# Replacements in a nanobody against a DUF2218 domain-containing protein

Target, a DUF2218 domain-containing protein from Mycobacteriales: MAEHVYPVASLAVVSTDRPHRYGKQLVGHLGRRHGGEWDAETGAGWIDLANGRATVAAEGEALRLRVAAESDEELVRLEDVVGGHLVRFGERDELSVAWERDSASR

Starting binder, a 123-residue nanobody: EVQLVESGGGLVQPGGSLTLSCAASGFTFSIWSMAWYRQAPGKKRELVAYITFNGRTIYMDSVKGRFTISRDNAKNSVYLQMNSLRAEDTAVYYCAKIGGLLDRSGTSDVDYWGQGTLVTVSS

Here is the predicted structure of the unmutated complex.
């Protein structure tokens, strides 16, 4: 069965000296409702979000985020869910999340 | 303790305007998303407008172009400017603090509700 392809997506790269810590925390928290998995060996994970899906990857001193959704409106909501939780987790680190559209949306 | 206090509701003629305000306290306002919902008699409470912690906005179709949600992090406040009001906009309007995952309905992820402010649009 082919994976569902969401028509719109966004990317963000979040600078942090603790990308594995935040990646694990984000996937563990948001993955409780609809599923998610963090692979500590690769430093990558995924989260199912009812109306969309996120992928999370720690690379160097950055946490790479991608969210994908069925519509532009749902995409904004999922960006807010994923980015908002990360900002709140990293409040003391003053994490900043800026989203931009993924031109290779799937 | 989280508090959301709405104000600005009232009676207005069709085509008129109102500005609703919501003063928030008890949490770090600037990193939380906020929304306005409304509930007309006998109907479900529905999302009207949503503003992310970083200022992006979503509106229900029937209010697009007429309503504007905004926030002022320095005043811990969220606003709803309502223009070109119609009879069908009559409802109690609720300020909401958004805390969790949004379902398709949007109401299951509201952390706290305000007490509501009544808007009546009548000839």
């Amino acid at each position: 069965m082919a994976e569902h392809v969401y028509p719109v997506a966004s990317l963000a790269v979040v600078s942090t000296d603790r990308p594995h810590r935040y990646g694990k925390q984000l996937v563990g928290h948001l993955g409780r409702r609809h599923g998610g998995e963090w692979d500590a060996e690769t430093g990558a994970g995924w989260i199912d979000l009812a109306n969309g899906r996120a992928t999370v990857a720690a690379e160097g001193e950055a946490l790479r985020l991608r969210v994908a959704a069925e519509s532009d409106e749902e995409l904004v909501r999922l960006e807010d869910v994923v980015g908002g939780h990360l900002v709140r987790f990293g409040e003391r680190d003053e994490l900043s999340v800026a989203w931009e559209r993924d031109s290779a949306s799937r | 303790e989280v508090q959301l206090v709405e104000s600005g509701g009232g009676l207005v003629q069709p085509g008129g305007s109102l500005t609703l305000s919501c003063a928030a306290s008890g949490f770090t306002f600037s990193i939380w998303s906020m929304a306005w919902y409304r509930q007309a008699p006998g109907k479900k409470r529905e999302l009207v407008a949503y503003i992310t912690f970083n200022g992006r906005t979503i509106y229900m179709d029937s209010v697009k172009g007429r309503f504007t949600i905004s926030r002022d992090n320095a005043k811990n406040s969220v606003y709803l400017q309502m223009n070109s009001l119609r009879a069908e906009d009559t409802a109690v309007y609720y300020c909401a603090k958004i805390g969790g995952l949004l379902d398709r309905s949007g109401t299951s992820d509201v952390d706290y509700w305000g007490q509501g402010t009544l808007v009546t649009v009548s000839s």

The site is mostly helical. It spans the target's acidic E73, E79 and D80, with V76 and R77 among them, and continues over G83 and G84 to V87, R88 and E91. In the binder's CDR1 loop, I31 and W32 meet target R88, while S33 hydrogen-bonds to target D80. CDR2 lies along target E73 to V87, and CDR3 reaches target L30.

Numbering is sequential along each chain, not by an antibody scheme. All structures and binding effects are computed rather than measured, and may be mistaken. Each step modifies the current lead, initially the starting binder.

## Step 1: F to N at position 53, L to Q at position 102

With these replacements, binding is expected to fall far below that of the current lead. Binder F53 covers target G83, G84 and V87, while binder L102 only grazes target V81. The variant has no reliable pose, so losing a flat ring over the glycines is only a possible cause. Neither replacement is kept.

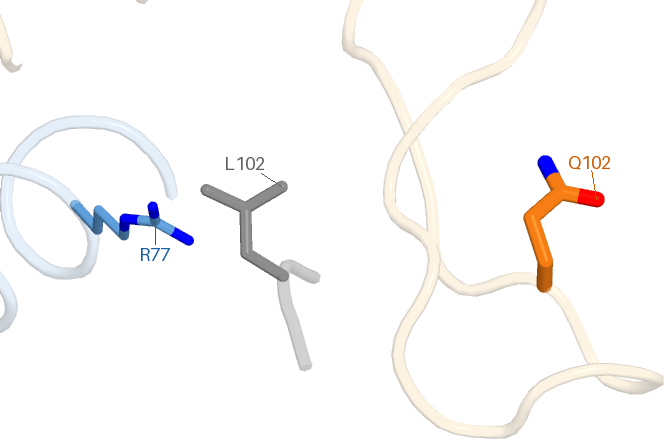
L to Q at position 102 is shown near target R77, with the variant laid onto the earlier pose, the old side chain gray, the new one orange and target residues blue. In every panel, a dashed line is a polar contact in that particular model; the text follows the consensus of the predictions, so the two can differ.

## Step 2: S to R at position 33, R to Y at position 56, I to L at position 58

The predicted result for binding is a large loss. Binder S33 hydrogen-bonds to target D80, binder R56 forms a salt bridge with target E79, and binder I58 rests against target E73, V76 and R77. The variant cannot be placed with confidence, leaving the cause open. The current lead stays.

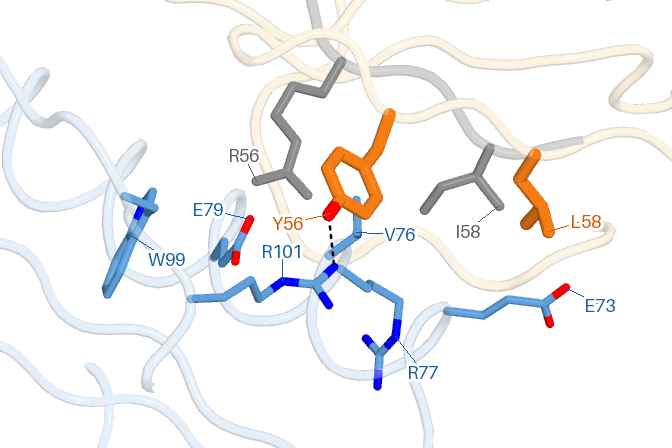
R to Y at position 56 and I to L at position 58 appear with target E73, V76, R77 and E79.

## Step 3: I to W at position 31, D to T at position 103

This pair pushes predicted binding sharply downward. Binder I31 fits against target V87, R88 and E91, whereas binder D103 hardly reaches target R33. Tryptophan may be too bulky here, but there is no dependable pose to check. Both replacements are dropped.

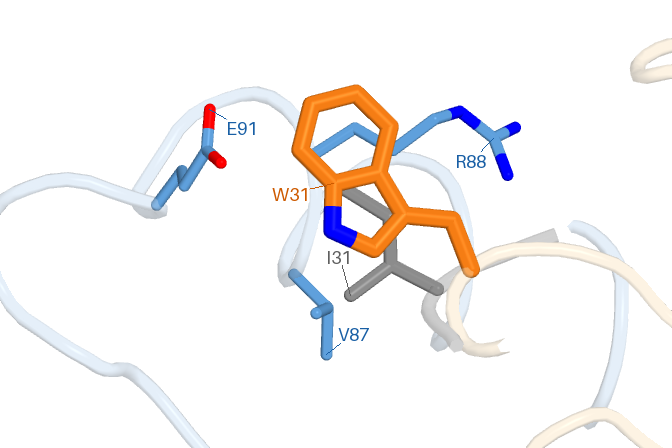
I to W at position 31 is shown with target V87, R88 and E91.

## Step 4: S to R at position 30, N to Q at position 54, D to N at position 103

These replacements likely favor complex formation by a wide margin. Binder N54 only brushes target V97, but Q54 hydrogen-bonds to its backbone, plausibly because glutamine reaches one carbon farther. Binder position 30 has no stable contact before or after, and position 103 loses its faint touch on target R33. The new bond is the clearest explanation, though it is not tested alone. All three are carried forward.

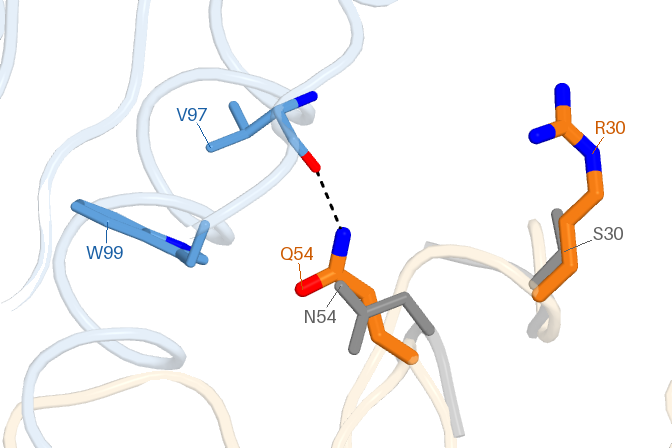
N to Q at position 54 and S to R at position 30 appear with target V97 and W99.

## Step 5: T to D at position 52, L to W at position 101

This form is predicted to grip the target much less tightly. Binder T52 sits against target D80, and aspartate there brings two negative charges together. Binder W101 trades leucine's contact with target V81 for target H29, L30 and R33. Repulsion may outweigh this packing and a new salt bridge between binder R30 and target E91, although tryptophan could also cost something. Neither is kept.

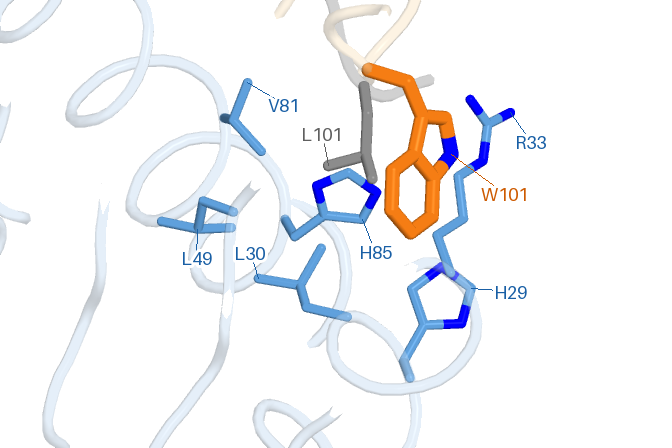
L to W at position 101 is shown with target H29, L30, R33 and V81.

## Step 6: Y to S at position 50, R to M at position 56

The computed outcome, compared with the current lead, is a large loss. Binder Y50 hydrogen-bonds to target D80, and binder R56 pairs with target E79. Serine lacks tyrosine's reach and methionine lacks a charge, but no trustworthy pose shows whether either matters. The variant is set aside.

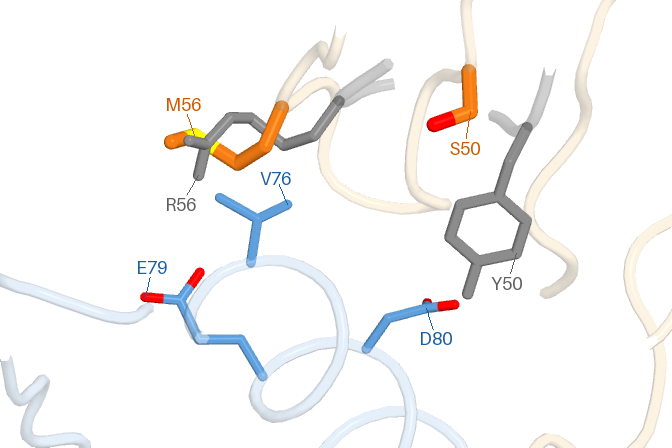
R to M at position 56 and Y to S at position 50 appear with target V76, E79 and D80.

## Step 7: T to I at position 28, L to Q at position 102

Binding is expected to decrease relative to the current lead. Binder T28 hydrogen-bonds to target E91, while I28, with no hydroxyl, merely skims it. Binder Q102 meets target V81 more fully than leucine does, but the pose shifts and binder I31 loses its packing against target E91. Poorer engagement of that glutamate may contribute. Neither replacement is kept.

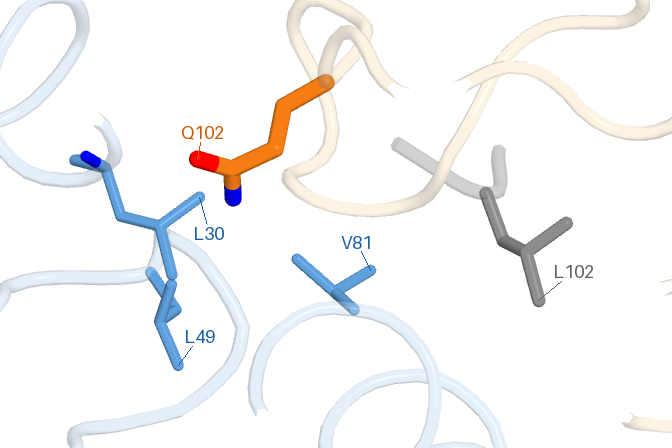
L to Q at position 102 is shown with target L30, L49 and V81, with the old binder laid onto the new pose.

## Step 8: T to V at position 52, R to L at position 56, S to K at position 108

For binding, the modelled result is a heavy loss. The binder gives up a hydroxyl beside target D80 and a positive charge beside target E79, while its S108 has no lasting contact to lose. The variant's placement is too uncertain to separate these effects. The current lead stays.

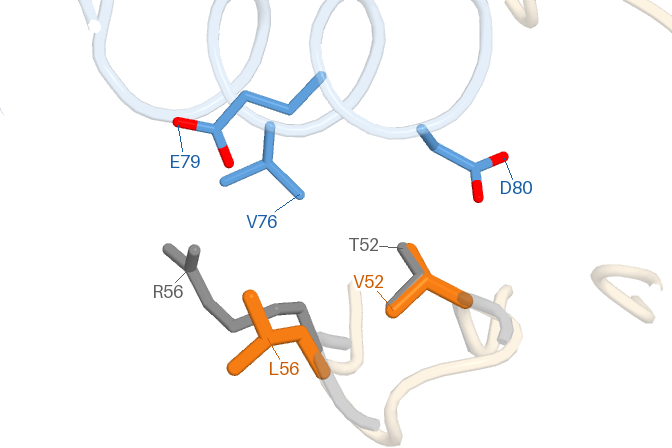
R to L at position 56 and T to V at position 52 appear with target V76, E79 and D80.

## Step 9: Y to A at position 50, R to V at position 56

This pair leaves predicted binding about where it is. Binder A50 loses the hydrogen bond to target D80, and binder V56 keeps contact with target V76 but loses the salt bridge to E79. Both polar contacts therefore seem dispensable in this combination. The contacts do not explain the contrast with step 6. The pair is not carried forward.

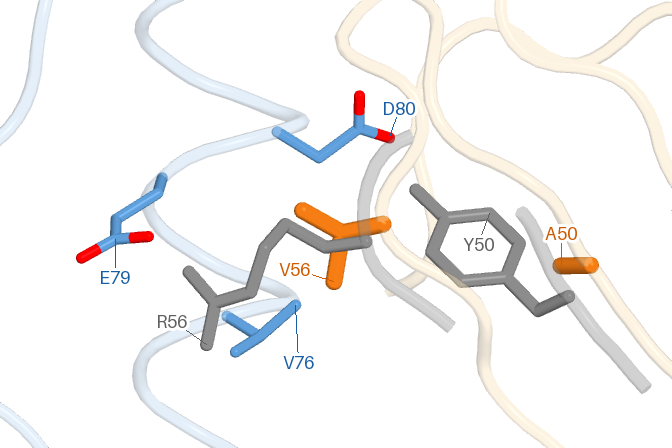
R to V at position 56 and Y to A at position 50 appear with target V76, E79 and D80.

## Step 10: T to Y at position 52, R to W at position 56

These replacements are predicted to strongly disfavor complex formation. Binder T52 and R56 lie against target D80 and V76, respectively. Large aromatic rings might crowd this helix face, though no reliable pose confirms it. Both are dropped.

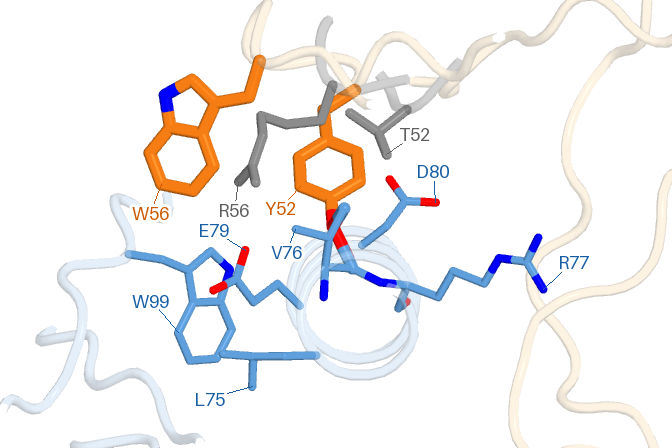
T to Y at position 52 and R to W at position 56 appear with target V76, E79, D80 and W99.

## Step 11: Y to F at position 50, T to E at position 52, R to K at position 56

This form is modelled as holding the target far less tightly. Binder K56 preserves arginine's contacts, and binder F50 still touches target D80 but cannot hydrogen-bond to it. Binder E52 replaces a neutral side chain with a negative one near target E79 and D80, suggesting repulsion as in step 5. The current lead stays.

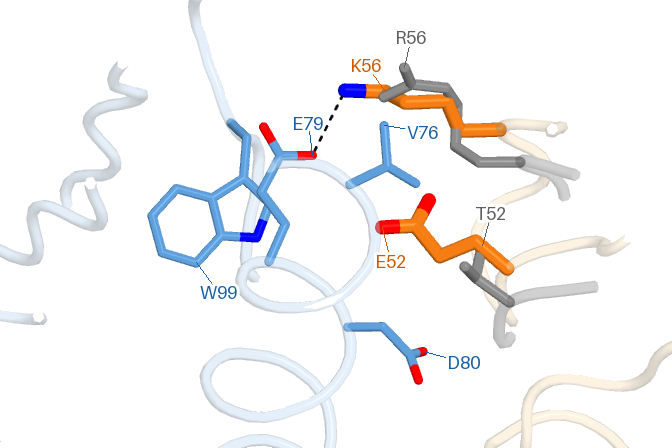
R to K at position 56 and T to E at position 52 appear with target V76, E79, D80 and W99.

## Step 12: Y to H at position 50, Q to F at position 54

Against the current lead, the predicted outcome is a large loss. Binder H50 retains a hydrogen bond to target D80. Binder F54 gives up the bond to target V97 and lies against target E79, D80 and W99 in a shifted pose. This supports a role for glutamine's bond without isolating it. Neither replacement is kept.

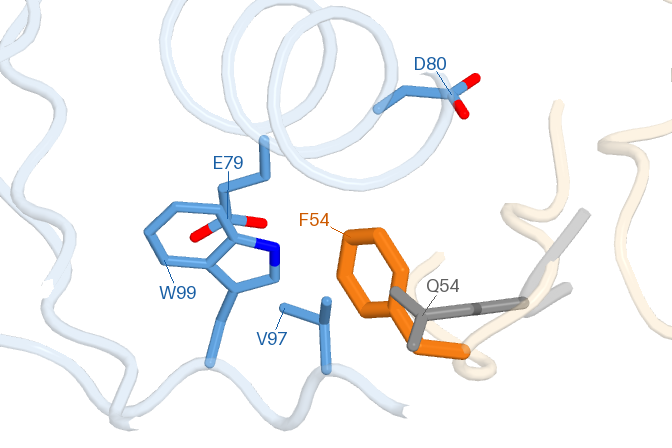
Q to F at position 54 is shown with target E79, D80, V97 and W99.

## Step 13: F to Y at position 53, G to T at position 100

Binding is expected to stay level with the current lead. Binder Y53 covers target G83, G84 and V87 as phenylalanine does, suggesting that either ring fits. Binder T100 leans on target H85, which glycine scarcely reaches, and CDR3 gains contacts with target R77. The added contacts bring no net benefit, and the current lead stays.

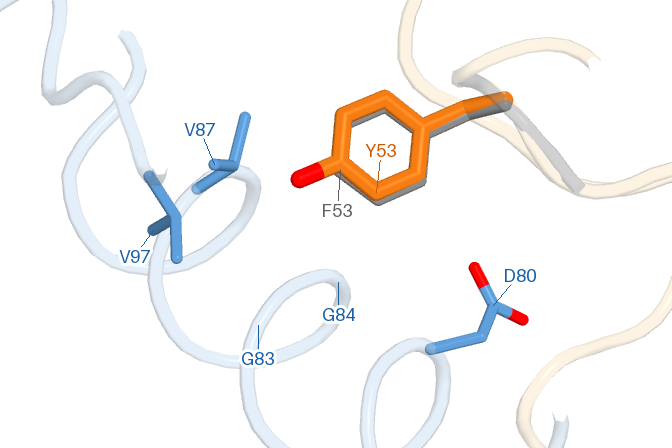
F to Y at position 53 is shown with target D80, G83, G84 and V87.

## Step 14: T to R at position 28, F to H at position 53, L to V at position 102

Together these move predicted binding essentially nowhere. Binder R28 swaps a hydrogen bond for a salt bridge with target E91. Binder H53 exchanges packing over the glycines for a hydrogen bond to target D80, and binder V102 grazes target R77 instead of V81. These trades may be neutral or may cancel. None is carried forward.

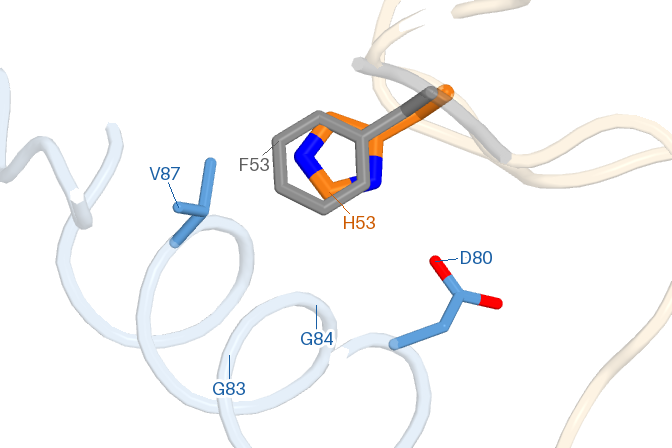
F to H at position 53 is shown with target D80, G83, G84 and V87.

## Step 15: I to R at position 58, G to Y at position 99

This pair likely favors complex formation. Binder R58 keeps contact with target E73 and V76 but loses R77. Binder Y99 makes a backbone hydrogen bond to target R88, which glycine only brushes. Elsewhere, binder L101 and R104 settle against target R77, and binder Y50 loses its bond to target D80. A better-seated CDR3 may explain the predicted gain. Both replacements enter the current lead.

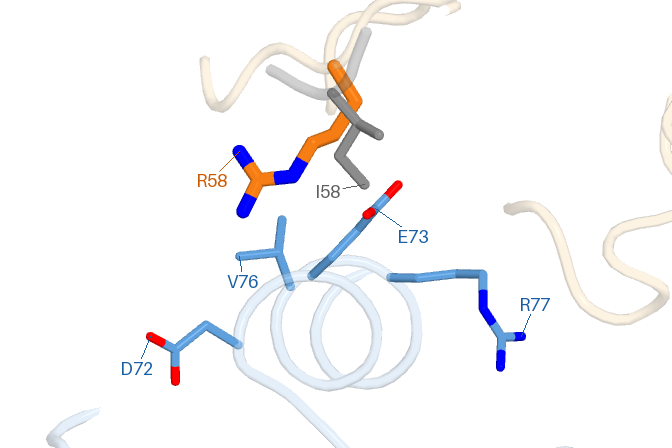
I to R at position 58 is shown with target D72, E73, V76 and R77.

## Step 16: S to L at position 33, L to V at position 101, R to L at position 104

This form is expected to grip the target much less tightly. Binder V101 keeps leucine's contacts with target R77, but binder L33 loses the hydrogen bond to target D80, and binder L104 loses a salt bridge to target E74. Binder Q54 also releases target V97. These polar losses may outweigh new salt bridges from binder R56 and R58. All three replacements are dropped.

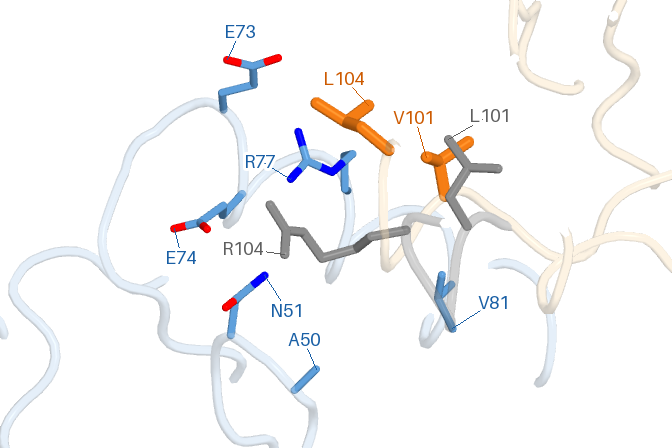
R to L at position 104 and L to V at position 101 appear with target E73, E74, R77 and V81.

## Step 17: Y to V at position 50, R to I at position 58

Compared with the current lead, the predicted outcome is a gain. Binder Y50 by now only skims target R77, so little contact is lost with V50, which has no stable partner. Restoring binder I58 recovers packing against target R77 alongside E73 and V76. Isoleucine may suit that arginine better than another positive charge does, but the two replacements are not tested separately. Both are kept.

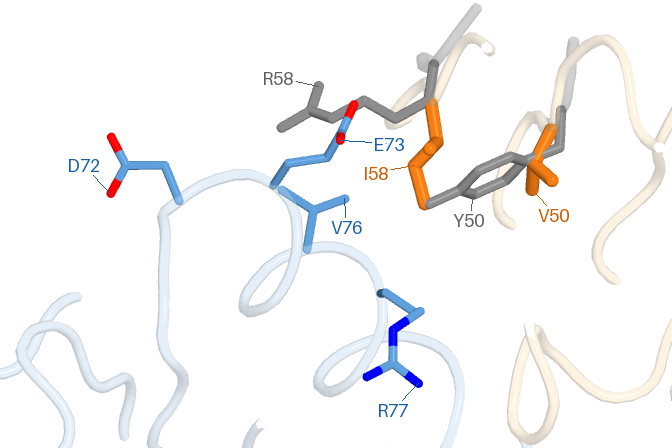
R to I at position 58 and Y to V at position 50 appear with target D72, E73, V76 and R77.

## The resulting design

The best design overall comes from step 17: EVQLVESGGGLVQPGGSLTLSCAASGFTFRIWSMAWYRQAPGKKRELVAVITFQGRTIYMDSVKGRFTISRDNAKNSVYLQMNSLRAEDTAVYYCAKIYGLLNRSGTSDVDYWGQGTLVTVSS

It differs from the start by carrying R30, V50, Q54, Y99 and N103. Its predicted binding is far better, and its interface is modelled with confidence.

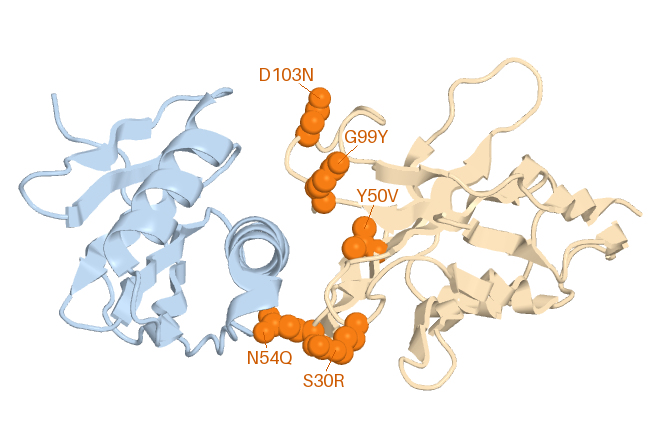
The whole final complex is shown with the target pale blue, the binder pale orange and side chains that differ from the start as orange spheres.

## What this target wants from a binder

The predictions favor hydrophobic packing along the helical face: binder I58 against target E73, V76 and R77, a ring at binder position 53 by target G83 and G84, and binder I31 and W32 around target R88. Near target D80, they favor the binder's small hydroxyl-bearing S33 and T52.

Polar contacts surround this core. Binder Q54 reaches the backbone of target V97, binder Y99 makes a backbone bond to target R88, and binder T28 bonds to target E91. Binder R56, R104 and framework K64 pair with target E79, E74 and E73, respectively, although the first pairing can be spared in at least one combination. Binder position 50 needs no aromatic ring.

The predictions argue against acidic or bulky residues at binder position 52, long side chains at 33, and trading glutamine for phenylalanine at 54. Because every step combines replacements, these single-position preferences remain inferences.